Substitutions in a nanobody designed against a RelE/ParE family toxin

The target is a type II toxin-antitoxin system RelE/ParE family toxin from the Bacteroidota/Chlorobiota group: MKHVGVDQYWQRHDRLSPAIRKLVEHNFSVIKEYPNHPLLRLKKIDGIWSMRIGSRHRALAIEDGDTIIWFWIGTYRQYLKFIH

The starting binder is a nanobody of 126 residues: QVQLVESGGGLVQAGGSLRLSCAASGRTLIYFDIGWFRQAPGKEREIVGAIRVVLGETYYADSVRGRVTISRDYAQNTVYLQMNSLKPEDTAVYYCAARKFSRTSTSWDESTFDYWGQGTQVTVSS

Co-folded model of the target and the binder:
């Protein structure tokens, strides 16, 4: 599986604290080796993938063939408003 | 299943501007390409422009390039068509249409779009 982030994802990502950005980097290294790791809580709801980043953040993606397209990252509260 | 409803049509003087809305329900638009099409009386339906919602990539037909802009609002699950410098030849029924997003799509032909709104009339007077 190839992973890419769209411009909107990177703009949001780059505003995160350095600590959260390191967690993002770690989680992507884990998902590439262990995609079902329970701490990632990788879920697919209505075709949207959600990955947990630490206790307070989520990243969202969709599938397109062999590519996972990350389009959003933010806090859990922002995620709840986004999916509403 | 996604339902699409266009709004914002009406009568406008040549040189004016109009913003059309394509509001979606049933599913989030992030999964779709949205195309704007128009059909003038006695003419075939033609593309105006389109957006790959997840990517933000836009396409505009040559006949409207430089005069229209497509944008999106995730919170309202809506895509907009902003039309400026309107001409009498822009008079048509305008439709929004959706198809499932795919990176391998290579054309904007109307036959590739599965979900259609009912259309909104735009009339440009001289």
């Amino acid at each position: 599986m190839k992973h890419v982030g769209v411009d909107q994802y990177w703009q949001r990502h780059d505003r995160l604290s350095p600590a959260i950005r390191k967690l993002v980097e770690h989680n992507f290294s884990v998902i590439k080796e262990y995609p079902n790791h329970p701490l990632l809580r990788l879920k697919k709801i209505d075709g949207i993938w959600s990955m947990r980043i630490g206790s307070r953040h989520r990243a969202l993606a969709i599938e397109d063939g062999d590519t996972i397209i990350w389009f959003w990252i933010g806090t859990y509260r922002q995620y709840l408003k986004f999916i509403h | 299943q996604v339902q699409l409803v266009e709004s914002g049509g009406g009568l406008v003087q040549a040189g004016g501007s109009l913003r059309l809305s394509c509001a979606a329900s049933g599913r989030t638009l992030i999964y779709f390409d949205i195309g704007w099409f128009r059909q003038a009386p006695g003419k075939e339906r033609e593309i105006v422009g389109a957006i790959r919602v997840v990517l933000g990539e836009t396409y505009y037909a040559d006949s409207v390039r430089g005069r229209v802009t497509i944008s999106r609002d995730y919170a309202q699950n809506t895509v907009y068509l902003q039309m400026n410098s309107l001409k009498p030849e822009d008079t048509a029924v305008y439709y929004c249409a959706a198809r499932k997003f795919s990176r391998t799509s290579t054309s904007w032909d109307e036959s590739t779009f599965d979900y259609w709104g009912q259309g909104t009339q735009v009339t440009v007077s001289s």

The site on the target comprises strand residues Ile48, Ile62, Asp64, Thr67, Ile69 and Phe71, helix residues Gln8 and Phe82, and loop residues Val6, Asp46 and Gly47. Numbering runs sequentially along each chain and follows no antibody scheme. All structures and binding effects here are computed, and none is measured. Each step alters the binder and is compared with the working design, the best one up to that point. At the outset, the nanobody cannot be placed reliably on the target.

The first step, I30M in CDR1, leaves predicted affinity about the same. A branched side chain becomes a longer, flexible one, but the binder's position stays uncertain, and Ile30 is retained.

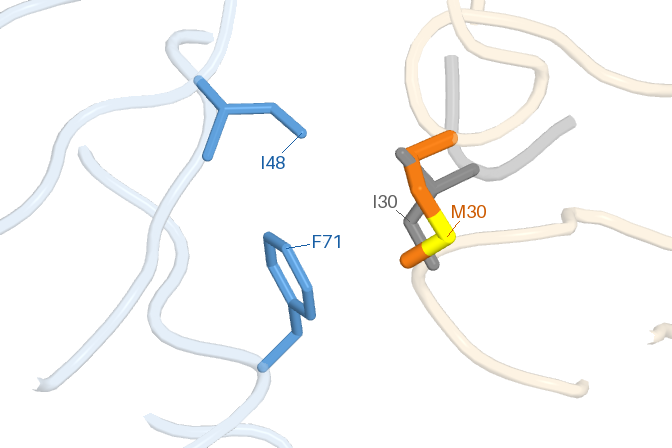
I30M near target Ile48 and Phe71, with the old side chain gray, the new one orange and target residues blue. Throughout, dashed lines are the polar contacts of just the one model drawn; only those that persist from model to model count as bonds in the text.

L55F, in CDR2, is predicted to be tolerated, with no gain. The aromatic ring defines the complex no better than leucine does, so the working design is unchanged.

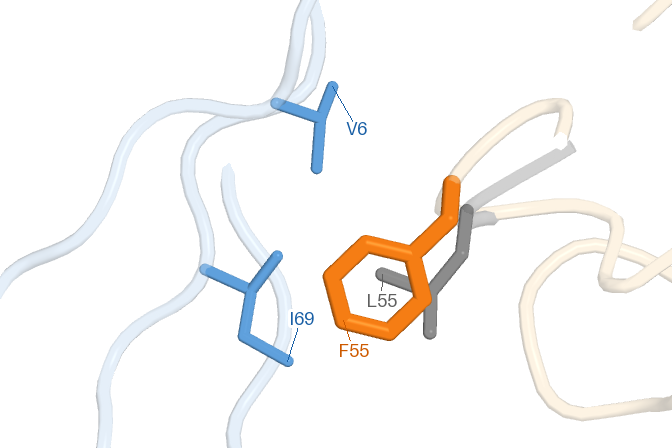
L55F near target Val6 and Ile69.

With S102F in CDR3, predicted affinity is lower. A small polar side chain becomes a bulky nonpolar one, but neither version has a dependable placement from which to read a cause. Ser102 stays.

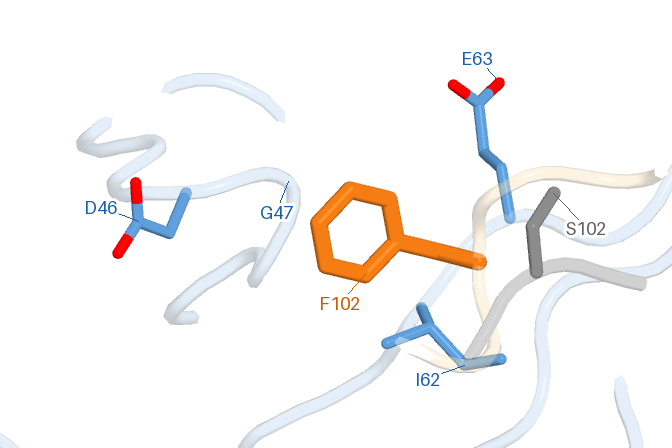
S102F near target Asp46, Gly47, Ile62 and Glu63, with the old binder laid onto the new pose.

I30V is predicted to be advantageous and enters the working design. The complex now takes a definite shape, with the binder's Val30 against target Ile48, Ile62 and Phe71. Since isoleucine and methionine give no such arrangement, this hydrophobic patch appears to suit a shorter nonpolar side chain.

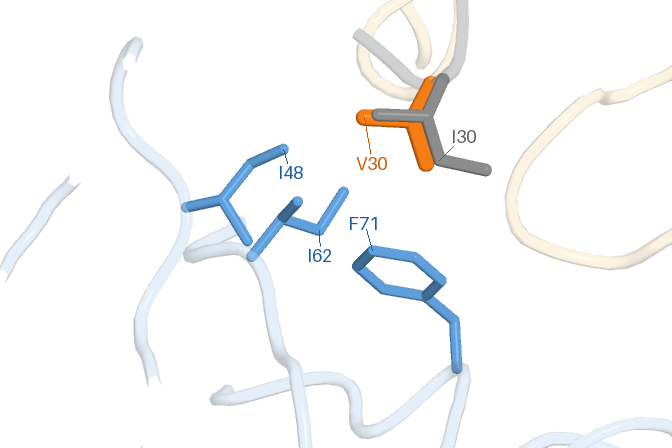
I30V beside target Ile48, Ile62 and Phe71.

Next door, Y31L gives higher predicted affinity and is kept. The binder's Tyr31 rests against target Gly47 and Ile62 and hydrogen-bonds to the Gly47 backbone. Leucine gives up that bond but keeps both packing partners, and the binder's Phe101 now reaches target Ile62. A closer nonpolar fit may be worth more here than the hydrogen bond.

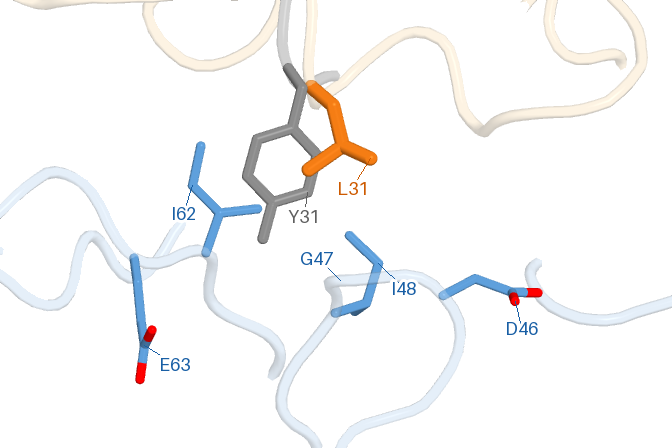
Y31L among target Asp46, Gly47, Ile48, Ile62 and Glu63.

For L55F/S102N, in CDR2 and CDR3, predicted affinity is lower. The binder's Leu55 only grazes target Val6, whereas phenylalanine lies against Val6 and Ile69. Asn102, however, loses serine's faint contact with target Asp64. Elsewhere, the binder's Val30 leaves target Ile48, its Phe101 leaves Ile62, and its Arg103 loses a backbone hydrogen bond to Asp64. A local gain seems to come at a wider cost, though neither substitution can be singled out. Both are discarded.

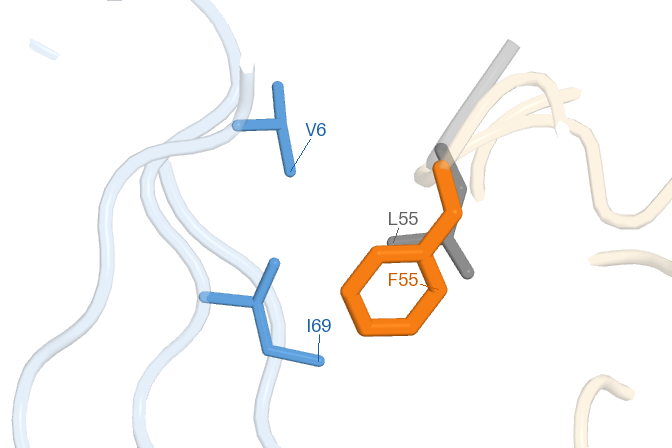
L55F beside target Val6 and Ile69.

V54Y/R103D, in the same two loops, is predicted to be severely damaging. In the working design, Val54 touches target Ile62 and Phe71, and its backbone hydrogen-bonds to Gln8. The binder's Arg103 lies along target Asp64, Thr67 and Ile69, with a salt bridge to Asp64 and hydrogen bonds to Asp64 and Thr67. The variant has no reliable placement and is dropped. Tyrosine may be too large, and aspartate may repel target Asp64, but the effects cannot be separated.

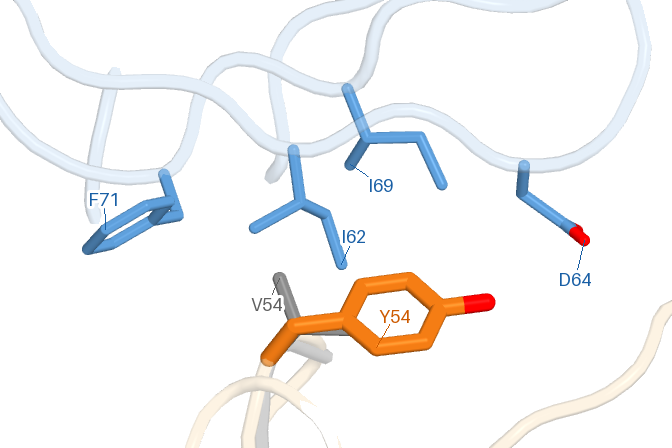
V54Y near target Ile62, Asp64, Ile69 and Phe71, with the variant laid onto the earlier design's pose.

Predicted affinity is also far lower with V54M/F101T, which is set aside. Methionine lengthens the binder's side chain facing target Ile62 and Phe71, while threonine removes the CDR3 ring that covers target Ile62, Asp64 and Ile69. Either change could spoil the packing and account for the complex becoming ill-defined.

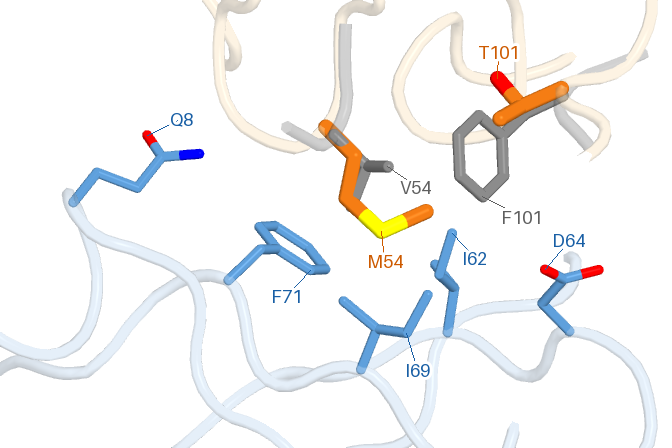
V54M/F101T near target Gln8, Ile62, Asp64, Ile69 and Phe71, with the variant laid onto the earlier design's pose.

F101R on its own is predicted to be very damaging. Arginine could in principle pair with target Asp64, yet the binder loses its defined position. A long, charged side chain is probably a poor replacement for a ring lying against two target isoleucines. Phe101 remains.

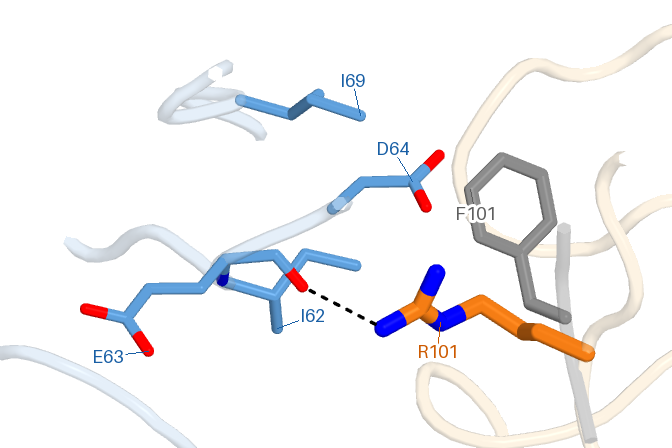
F101R near target Ile62, Glu63, Asp64 and Ile69.

The CDR3 pair F101H/R103G leaves predicted affinity roughly level and is not adopted. Of phenylalanine's target partners, His101 keeps only Asp64. Gly103 retains a backbone hydrogen bond to that residue but loses all of arginine's side-chain interactions, and the contacts do not explain why this costs so little. The result suggests that the salt bridge is dispensable and that another flat ring can serve at binder position 101.

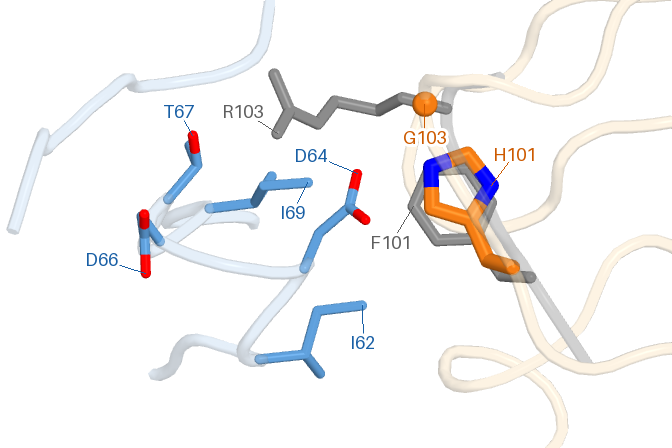
F101H/R103G beside target Ile62, Asp64, Asp66, Thr67 and Ile69.

After V53S in CDR2, predicted affinity is far lower, so valine stays. The binder's Val53 merely brushes target Gln8, yet with serine no clear complex emerges. So faint a contact cannot explain the loss; valine may instead support the shape of its own loop.

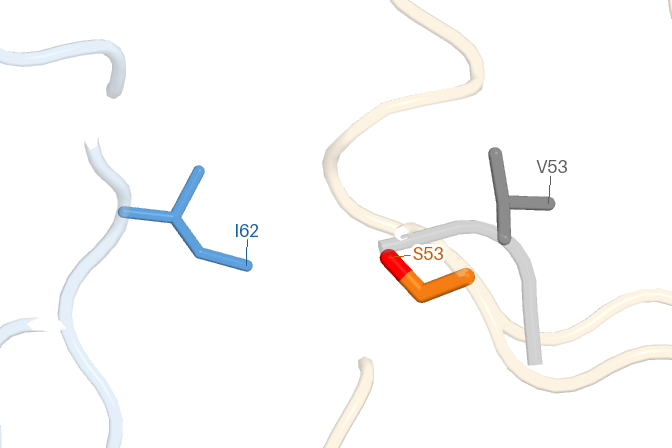
V53S near target Ile62.

T28N/L29I, in CDR1, is predicted to be advantageous, and both substitutions are carried forward. The binder's Asn28 sits against target Ile48 just as threonine does, and neither leucine nor isoleucine at position 29 makes lasting contact with the target. The contacts reveal no cause, and the credit belongs to the pair.

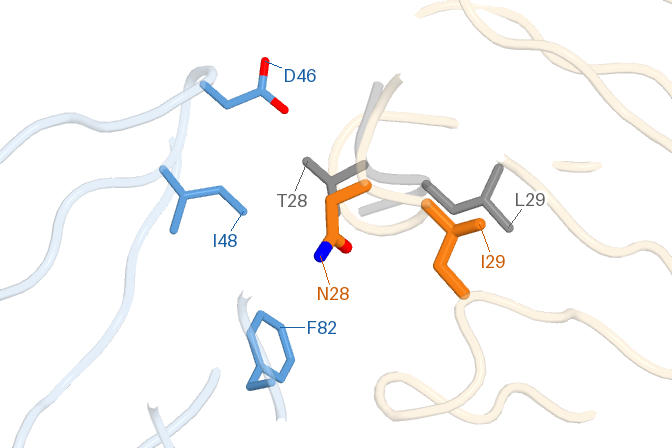
T28N/L29I near target Asp46, Ile48 and Phe82.

G56D/T104R, in CDR2 and CDR3, brings higher predicted affinity and joins the working design. Binder position 56 stays clear of the target before and after. Arg104 lightly touches target Asp64, which threonine does not reach. Positive charge near that carboxylate may help, as may replacing a flexible glycine, but neither is tested alone.

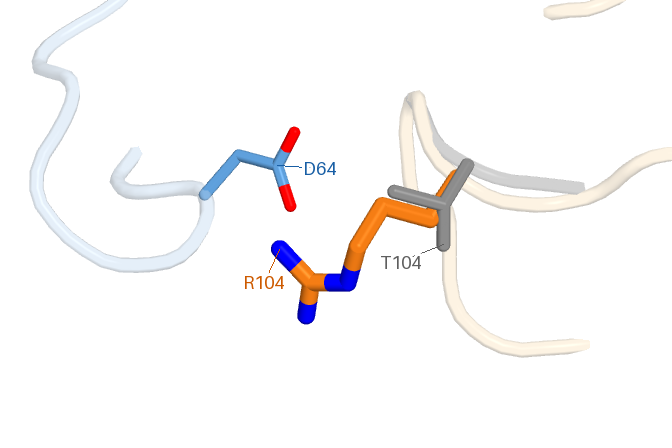
T104R beside target Asp64.

L55Q is predicted to be strongly damaging and is rejected. The binder's Gln55 actually makes fuller contact with target Val6 than leucine does, so lost contact is not the explanation. Placing a polar amide against a nonpolar side chain may carry a cost in shedding water.

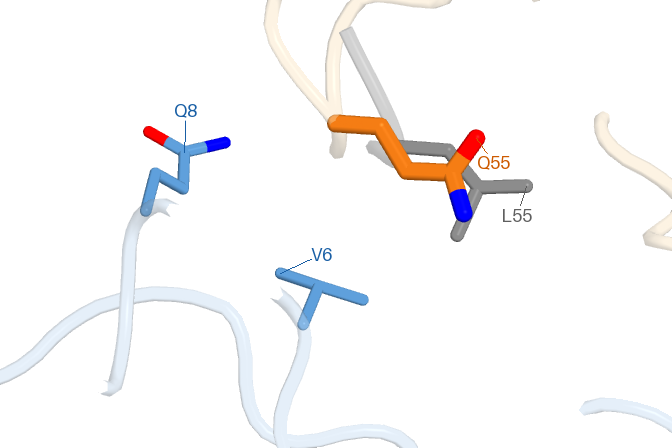
L55Q beside target Val6 and Gln8.

R103Y is predicted to be tolerated, without benefit, and arginine is retained. Tyrosine keeps the backbone hydrogen bond to target Asp64 and the packing against Ile69, but loses the salt bridge and the bond to Thr67. The binder's Phe101 also slips off target Ile62. As with glycine, the backbone bond survives, which suggests that it matters more than the side chain.

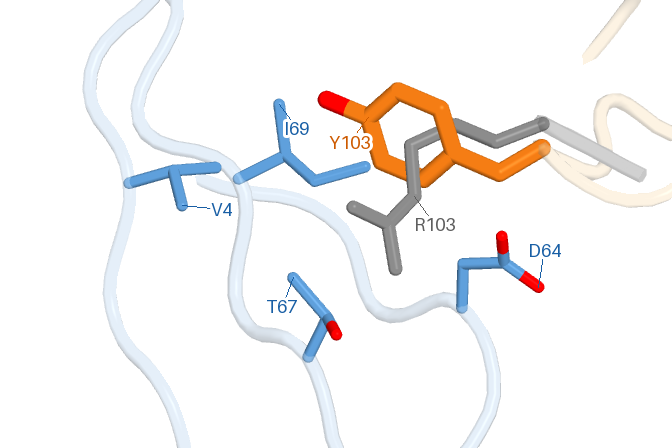
R103Y among target Val4, Asp64, Thr67 and Ile69.

With V54T, predicted affinity is far lower, and Val54 stays. Threonine has nearly valine's shape, with a hydroxyl in place of a methyl. It keeps target Ile62 but loses Phe71. Backbone hydrogen bonds appear from binder Thr54 to target Gln8 and from binder Tyr74 to target His84, without making up the loss. This spot seems to need a fully nonpolar side chain.

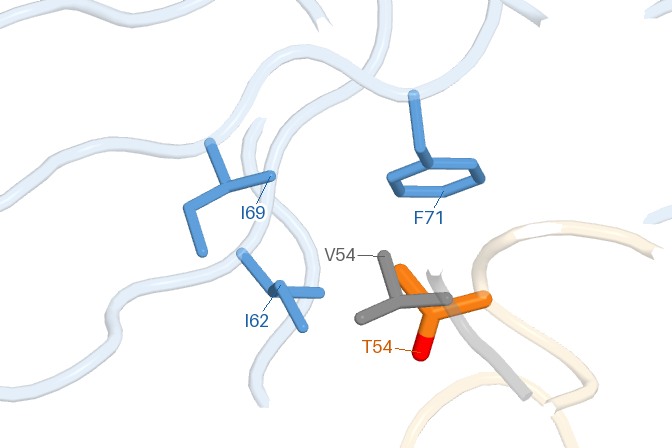
V54T beside target Ile62, Ile69 and Phe71.

R27L, in CDR1, lowers predicted affinity and is not kept. The binder's Arg27 makes glancing contact with target Asp46, while leucine has no consistent partner. Even a loose attraction between opposite charges may be useful at this edge of the site.

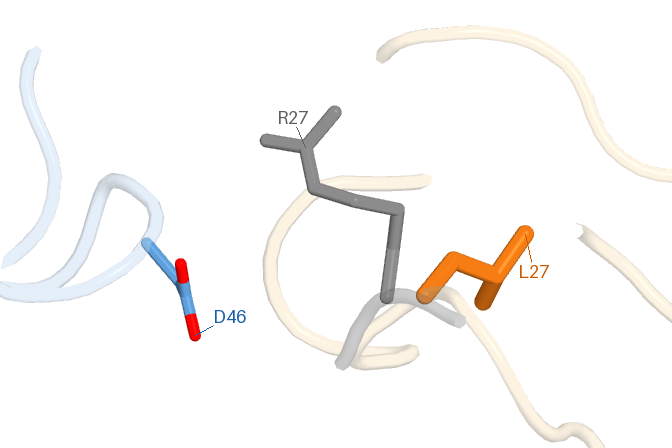
R27L near target Asp46.

The best design overall carries T28N/L29I/I30V/Y31L/G56D/T104R. Its predicted affinity is far higher than that of the start, and its interface is modelled with confidence: QVQLVESGGGLVQAGGSLRLSCAASGRNIVLFDIGWFRQAPGKEREIVGAIRVVLDETYYADSVRGRVTISRDYAQNTVYLQMNSLKPEDTAVYYCAARKFSRRSTSWDESTFDYWGQGTQVTVSS

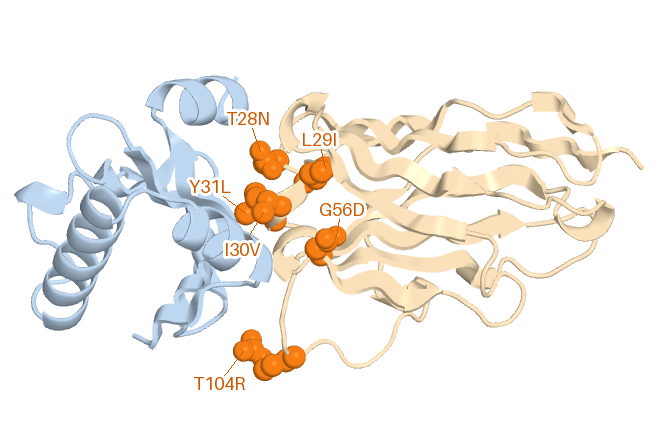
The whole final complex, with the target pale blue, the binder pale orange and side chains that differ from the start as orange spheres.

Against this target, the predictions favor nonpolar cover for the strand residues Ile48, Ile62, Ile69 and Phe71. The binder supplies it with compact aliphatic side chains at Val30, Leu31 and Val54, and with a ring at Phe101. Around that core, binder Asn28 meets target Ile48. In the binder's framework, Arg72 hydrogen-bonds to target Gln8 and Tyr74 lies against target Phe71 and Phe82, though neither position is varied.

At the acidic rim, the predictions favor a backbone hydrogen bond from binder position 103 to target Asp64, with some freedom in the side chain. They also favor the binder's Arg27 near target Asp46, and Arg104 together with Asp56. They disfavor polar replacements at binder positions 53, 54 and 55, arginine at 101 and phenylalanine at 102. Larger residues at 54 and aspartate at 103 are suspect too, although they appear only in combinations. Additional contacts or hydrogen bonds do not by themselves mean higher predicted affinity.